# Side-chain changes in a minibinder against a DUF3037 protein

The starting design was a helical minibinder of 64 residues, modelled against a DUF3037 domain-containing protein from Flavobacteriaceae.

Target sequence: MQDKVVYEYAVIRVVPKIEREEFVNIGLILFSKRKRFIKFDYIIHEEKIKGFCNDFDIEQLEQNLQSFAKICSGTKDGGPIAQLEADEKFRWITAIKSSSIQSSRPHPGFSDDLEKTFARLYDELVK

Starting binder: SLSDFSPEVQAIIKRIREEEGIDPSMDKEFALDLFSRYMQDHEDDMSEDTLEQLIAAEYAGLPQ

Here is the predicted structure of the unmutated complex.
Amino acid sequence: MQDKVVYEYAVIRVVPKIEREEFVNIGLILFSKRKRFIKFDYIIHEEKIKGFCNDFDIEQLEQNLQSFAKICSGTKDGGPIAQLEADEKFRWITAIKSSSIQSSRPHPGFSDDLEKTFARLYDELVK
Amino acid sequence: SLSDFSPEVQAIIKRIREEEGIDPSMDKEFALDLFSRYMQDHEDDMSEDTLEQLIAAEYAGLPQ
Repeated sequence: MQDKVVYEYAVIRVVPKIEREEFVNIGLILFSKRKRFIKFDYIIHEEKIKGFCNDFDIEQLEQNLQSFAKICSGTKDGGPIAQLEADEKFRWITAIKSSSIQSSRPHPGFSDDLEKTFARLYDELVK
Repeated sequence: SLSDFSPEVQAIIKRIREEEGIDPSMDKEFALDLFSRYMQDHEDDMSEDTLEQLIAAEYAGLPQ
């Protein structure tokens, strides 16, 4: 019998010019409360982003995404949020109200292999 | 529609709405987020079949 668990995921987006209401998917975050699992990965589609806003600050975007990665990995240099439980990390990151970074709403799913599910969703929604 | 789900699932959806205070005037996306959060909070209290049907209901937008 496979041990399936509920998860939630969200897509992390960059908004090159907020007034145009356009975005590029650049990351995925997924968590399971029961498994105490959280994973975040990103790819900065620089050519797409610069196609919308040629002088977009890519360096600042990468620094912000690296901060999310440190939070999700739980390292000491990720600050106090990196020491929280997986569900608290997910809720904090997906509540970000930056002018250039947004999150999709969370979506639930059911999985017997969270790493495989992450990889599939990342390939479909982010790459 | 809600009638597409088993009677057990229908009862659980109604209970979630009562417990979380979800009503028709609530923002729909916010209601969906509360529903998903409930599923993770009470996952151990439900069968796999029930959880699969609840996930399907969430994706259908919580039919009335």

The binder's second and third helices lay across several target strands and their neighbouring loops. Helix 2 ran from target R105, past E8 and V6, to K33 and R34, with binder Q40 near the middle of this stretch. Helix 3 covered target P108, G109 and F110 and formed salt bridges with target K4 and R105.

All structures and binding outcomes here were computed, and none was tested by experiment. Each variant was built on the baseline, the best design up to that point, and compared with it.

## L32W + Q40Y

L32W + Q40Y was a heavy loser in predicted binding. In helix 2, L32 had rested against target R105, while Q40 had packed against target V6, Y7, F31 and K33 and hydrogen-bonded to E8 and the K33 backbone. The variant could not be placed reliably. The larger rings may have crowded the interface, but neither could be blamed alone.

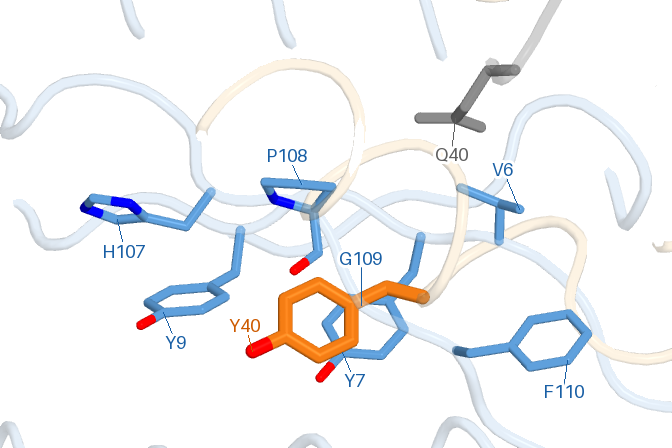
Q40Y overlaid on the baseline pose near target V6, Y7 and P108, with the old side chain gray, the new one orange and target residues blue. Throughout, dashed lines are the polar contacts of just the one model drawn; the text follows the consensus of the predictions, so the two can differ.

## M39V + Q40R + E48W + L51W

After M39V + Q40R + E48W + L51W, predicted affinity fell far below the baseline. M39 had touched target P108, and E48 and L51 in helix 3 had covered target F110. No dependable pose emerged. Arginine at 40 would bring positive charge near target K33, and two tryptophans might overfill the space over F110.

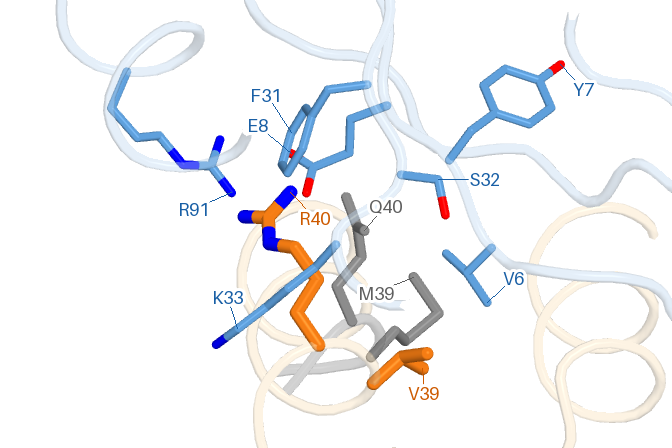
Q40R and M39V overlaid on the baseline pose near target V6, E8, F31 and K33.

## Q40L + E43I + E48Y + E58F

Against the target, Q40L + E43I + E48Y + E58F performed far worse than the baseline in the model. The binding position became uncertain. These replacements could not reproduce the Q40 hydrogen bonds, the E43 bonds to target R34 and the V6 backbone, or the E58 salt bridge to target R105. Added hydrophobic surface apparently did not make up for them.

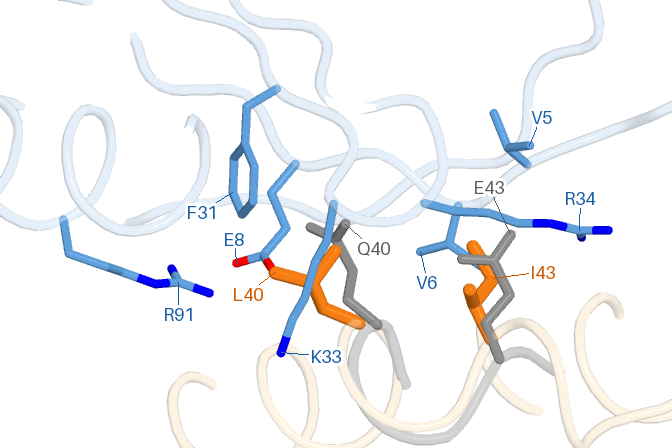
Q40L and E43I overlaid on the baseline pose near target V6, E8, K33 and R34.

## E48P + Y59W

Incorporating E48P + Y59W boosted predicted affinity. P48 kept the contact with target F110, and it sat near the start of helix 3, where proline is often well tolerated. Y59 had packed against target P108. W59 kept the hydrogen bond to that residue's backbone but laid its larger ring against target Y9 and H107. Meanwhile, binder D33 settled near target R91 and the like-charged E8.

A stiffer helix start or broader aromatic packing could explain the gain. Both mutations entered the baseline.

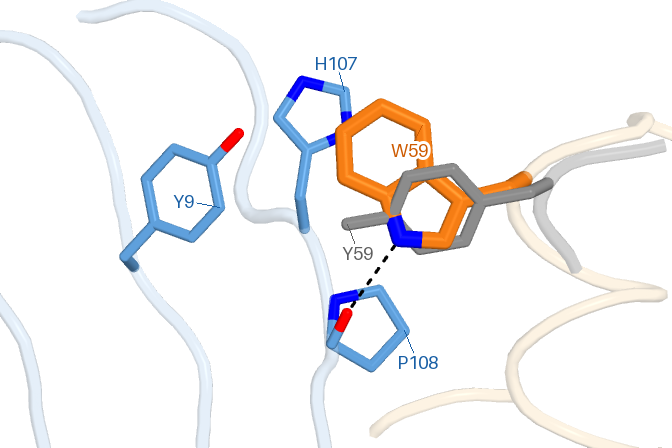
Y59W beside target Y9, H107 and P108.

## D33A + R37K + Q40M + E58Y

The D33A + R37K + Q40M + E58Y variant was predicted to bind better. A33 gave up a salt bridge to target R91 but removed a negative charge near target E8. K37 still touched R91, without the close approach of like charges seen with R37. M40 traded the glutamine's hydrogen bonds for packing across target V6, Y7, E8, F31 and K33. Y58 replaced a salt bridge with hydrogen bonds to target R105, H107 and the P106 backbone, its ring lying against H107 and P108.

Binder S36 now hydrogen-bonded to target E8 and binder E29 paired with target R105, although W59 lost its backbone hydrogen bond. Reduced repulsion and fuller packing may both have helped. All four mutations were carried forward.

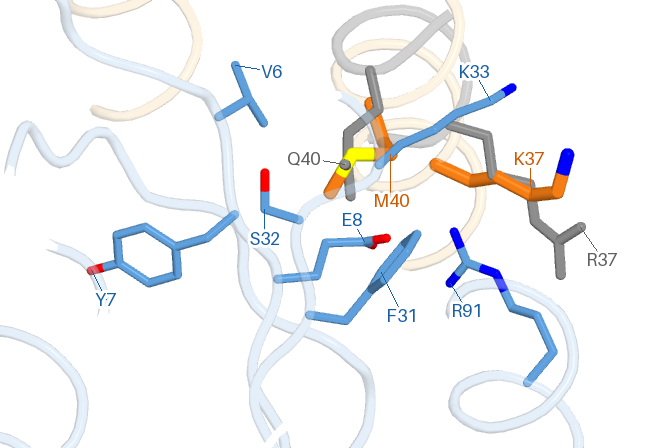
Q40M and R37K with target V6, Y7, E8, F31, K33 and R91.

## S36N

S36N proved a clear loser, with a large drop in predicted binding. Like serine, asparagine at this helix 2 position hydrogen-bonded to target E8 and touched P108. The binder's E43 backbone gained a hydrogen bond to target R34, while K37 lost contact with target R91. These small shifts did not explain so large a penalty, though the site may have had little room for more than serine.

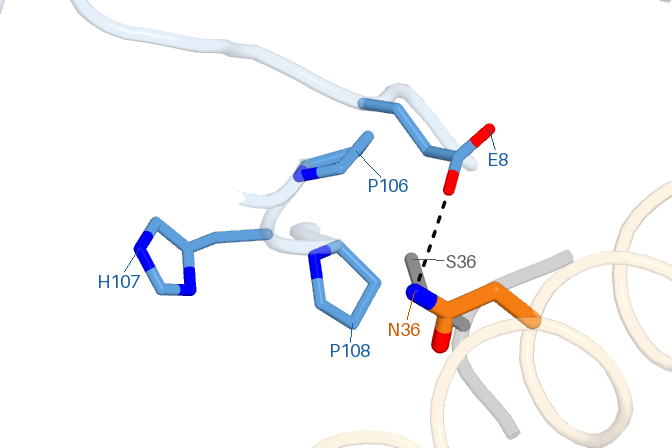
S36N beside target E8 and P106 through P108.

## E52D

After E52D, the binder showed a loss in predicted affinity. In helix 3, E52 had both packed against target F110 and formed a salt bridge with target K4. Aspartate kept the packing and the charge but lost the bridge, probably because it is one methylene shorter.

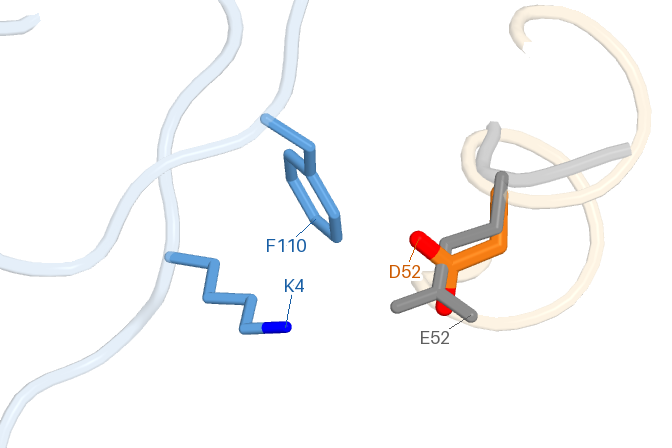
E52D beside target K4 and F110.

## K37R + M39F + E43Y + L51Y

K37R + M39F + E43Y + L51Y was computed to perform far worse than the baseline. No reliable complex was obtained. Rings replaced the side chains that had fitted against target P108, V6 and F110, E43Y removed the charge paired with target R34, and arginine returned beside target R91. Crowding and poorer charge matching were both plausible causes.

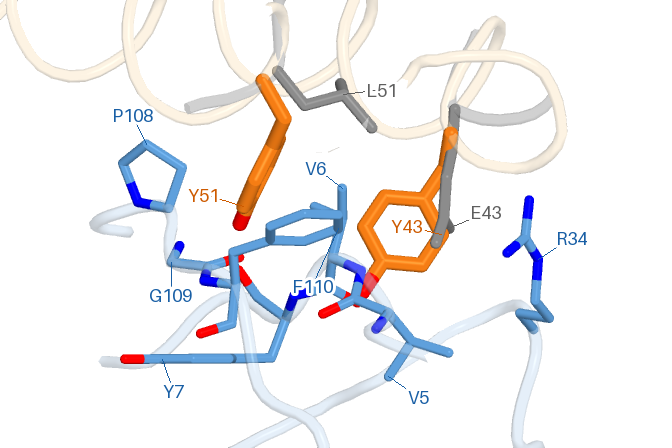
E43Y and L51Y overlaid on the baseline pose near target V6, R34 and F110.

## E29V

Incorporating E29V sharply reduced predicted affinity. Valine still touched target R105 from helix 2, but the glutamate's salt bridge was gone. With no other contact changed, that charge pair seemed to be an important anchor at this end of the interface.

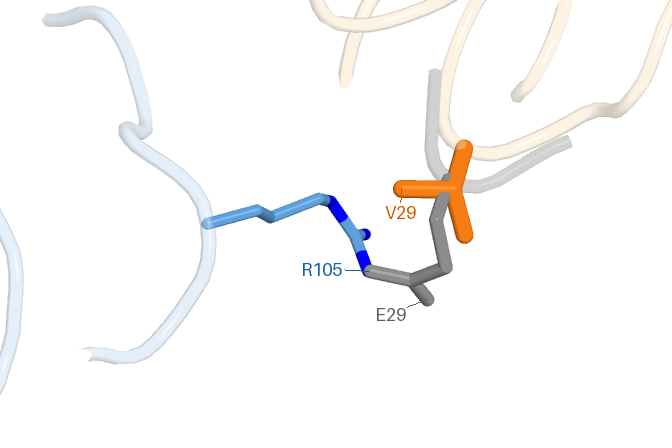
E29V beside target R105.

## L32F + A33V + K37A + D44F

The L32F + A33V + K37A + D44F variant was expected to bind far more weakly. It added bulk near target R105 and P106, trimmed the side chain touching target R91, and removed the acid paired with target R34. The model found no convincing placement, so the individual effects remained unknown.

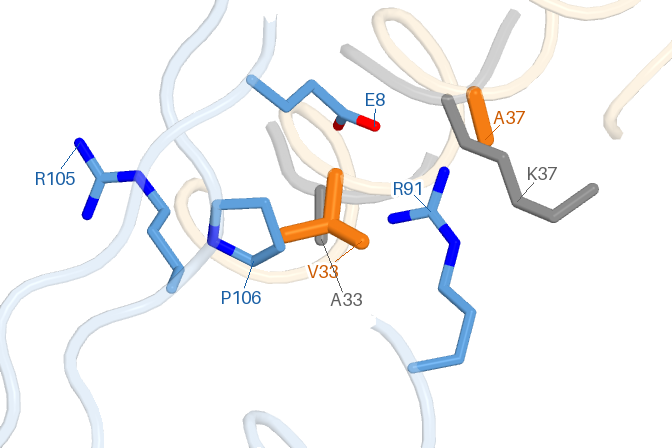
A33V and K37A overlaid on the baseline pose near target E8, R91, R105 and P106.

## E29N + S36Y + K37R + M39I

E29N + S36Y + K37R + M39I lost by a wide margin in predicted binding. Y36 kept the hydrogen bond to target E8 and spread across P106, H107 and P108. However, N29 only grazed target R105, R37 and I39 made no lasting contact, and binder M40 withdrew from target Y7 and F31. The tyrosine may have propped helix 2 away from the surface, although the lost salt bridge at 29 could also account for the result.

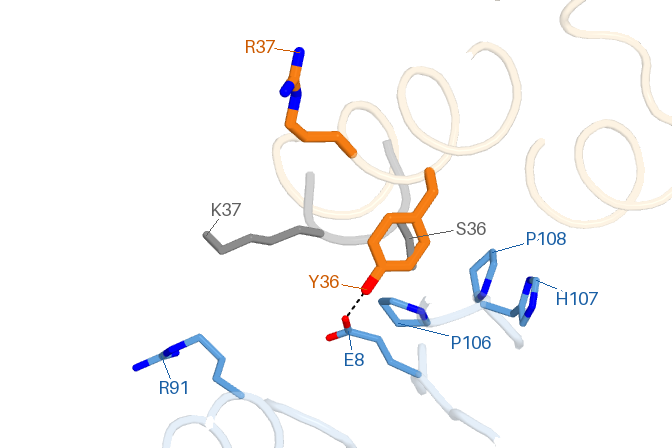
S36Y and K37R with target E8, R91 and P106 through P108.

## A33D

After A33D, predicted affinity dropped below the baseline. Alanine had only brushed target R105 and P106. The restored aspartate formed a salt bridge with R105, but binder K37 lost contact with target R91. The bridge perhaps failed to repay the cost of stripping water from a carboxylate in the vicinity of target E8. This reversal suggested that D33A had contributed to the earlier gain.

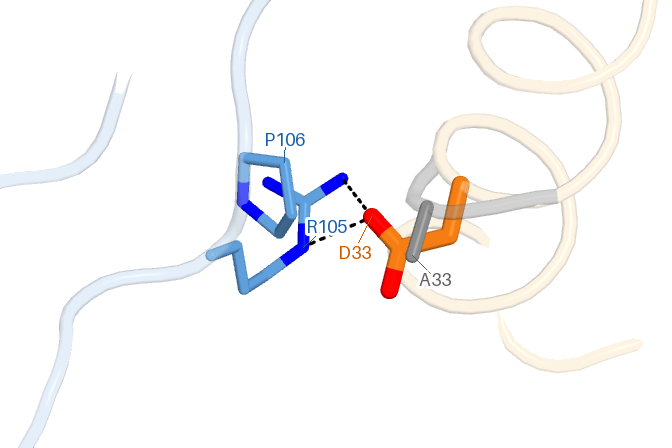
A33D beside target R105 and P106.

## M40L + P48L

In the model, M40L + P48L performed far worse than the baseline. L48 still touched target F110, but L40 lost the methionine's contacts with target V6, Y7, F31 and K33 and met only E8 and P108. The hydrogen bond from binder S36 to target E8 also disappeared. Branched leucine probably could not reach where the longer, flexible methionine had, though losing the proline may have mattered too.

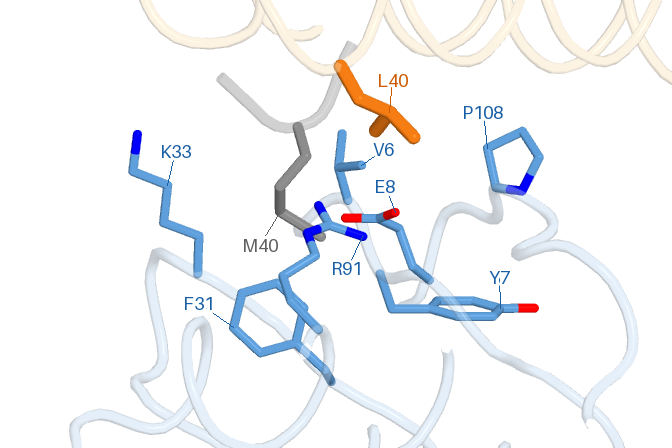
M40L among target V6, Y7, E8, F31, K33 and P108.

## S36Y + P48L + T50E + E52R

Incorporating S36Y + P48L + T50E + E52R greatly reduced predicted affinity. The variant had no trustworthy pose. T50 had made no persistent target contact, so suspicion fell mainly on the other changes: a large ring between target E8 and P108, the loss of proline by target F110, and a positive charge facing target K4.

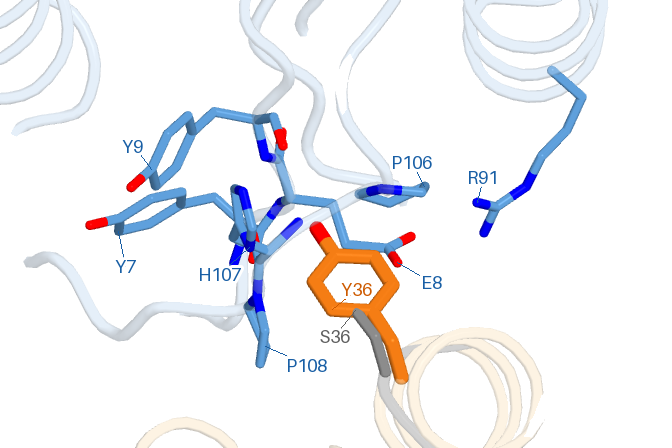
S36Y overlaid on the baseline pose near target E8 and P106 through P108.

## L32A

The L32A variant was predicted to bind the target better. Alanine still touched target R105, and farther along helix 2, M40 gained contact with target S32. The smaller side chain may have let the helix sit closer, a reading consistent with the poor showing of variants carrying tryptophan or phenylalanine here. L32A joined the baseline.

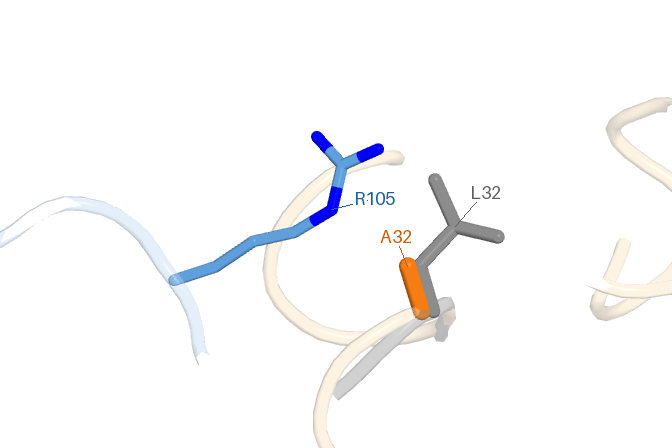
L32A beside target R105.

## E52W

E52W was a loser in predicted binding. Tryptophan packed against target F110, as glutamate had, but could not form the salt bridge with target K4. Together with E52D, this suggested that the position needed both negative charge and reach.

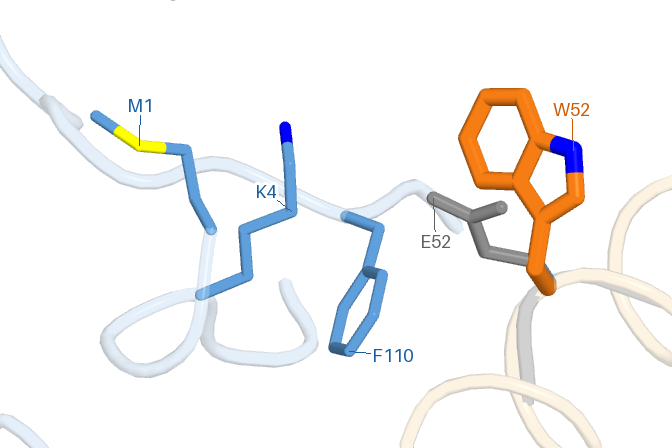
E52W with target M1, K4 and F110.

## L51K + Y58Q

After L51K + Y58Q, the binder showed a steep loss in predicted affinity. It could no longer be positioned with any certainty. Lysine put a charge where leucine had met the hydrophobic target residues V6 and F110, and glutamine removed the ring that had covered target H107 and P108. Either change could have unseated helix 3.

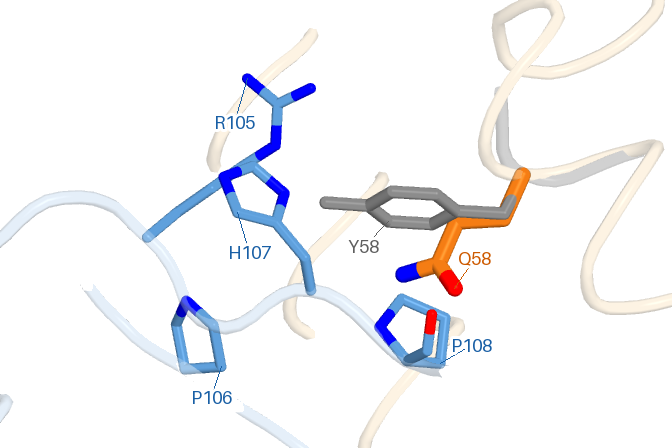
Y58Q overlaid on the baseline pose near target R105 through P108.

## E29N + Y58H

Against the target, E29N + Y58H was computed to perform far worse than the baseline. H58 kept the packing against target H107 and P108 and the hydrogen bond to H107, but lost the bonds to R105 and the P106 backbone. N29 touched R105 without a salt bridge, and the binder's positive K28 now lay close to that arginine. Losing both polar partners of target R105 probably drove the decline.

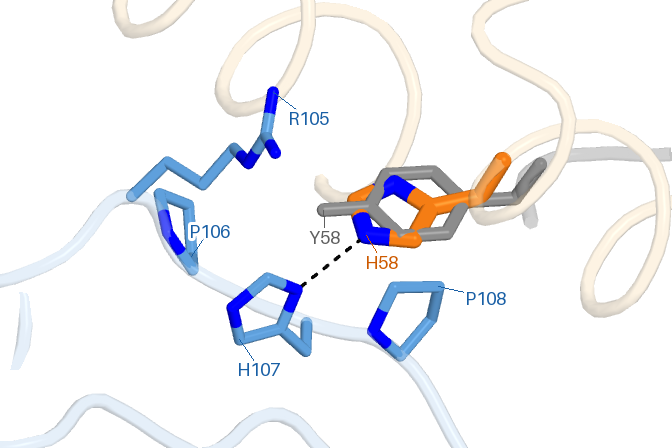
Y58H beside target R105, P106, H107 and P108.

## The final design

The best design carried L32A + D33A + R37K + Q40M + E48P + E58Y + Y59W. It was predicted to bind far better than the starting design, and its interface was modelled with confidence.

Final binder: SLSDFSPEVQAIIKRIREEEGIDPSMDKEFAAALFSKYMMDHEDDMSPDTLEQLIAAYWAGLPQ

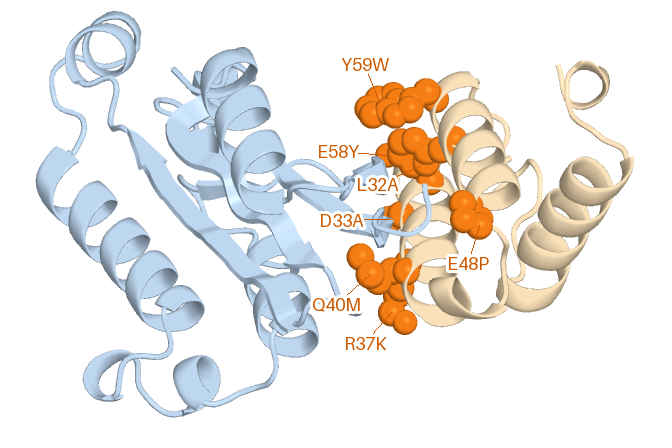
The final complex, with the target pale blue, the binder pale orange and the side chains that differ from the start shown as orange spheres.

## What the target wants from a binder

The predictions favored a packed centre with acidic residues around it. In the centre, the binder's flexible M40 spanned target V6 through E8 and F31 through K33, while M39, P48, L51 and I55 covered the stretch from target P108 to F110. Binder Y58 supplied both a ring and hydrogen bonds to target R105 through P108, with W59 alongside against H107. Most of these positions were changed only in groups, and I55 not at all, so their individual worth was less certain.

Single mutations gave firmer evidence for glutamate at binder 29, facing target R105, and at 52, reaching target K4. Binder D41, E43 and D44 completed the acidic rim against target K33 and R34. Small side chains were favored where helix 2 passed target R105, P106 and E8: alanine at 32 and 33, and serine at 36.

The predictions argued against enlarging those small residues, removing or shortening the rim's acids, and introducing several bulky hydrophobic groups at once. An extra salt bridge was no guarantee of a gain either, as aspartate at binder 33 showed.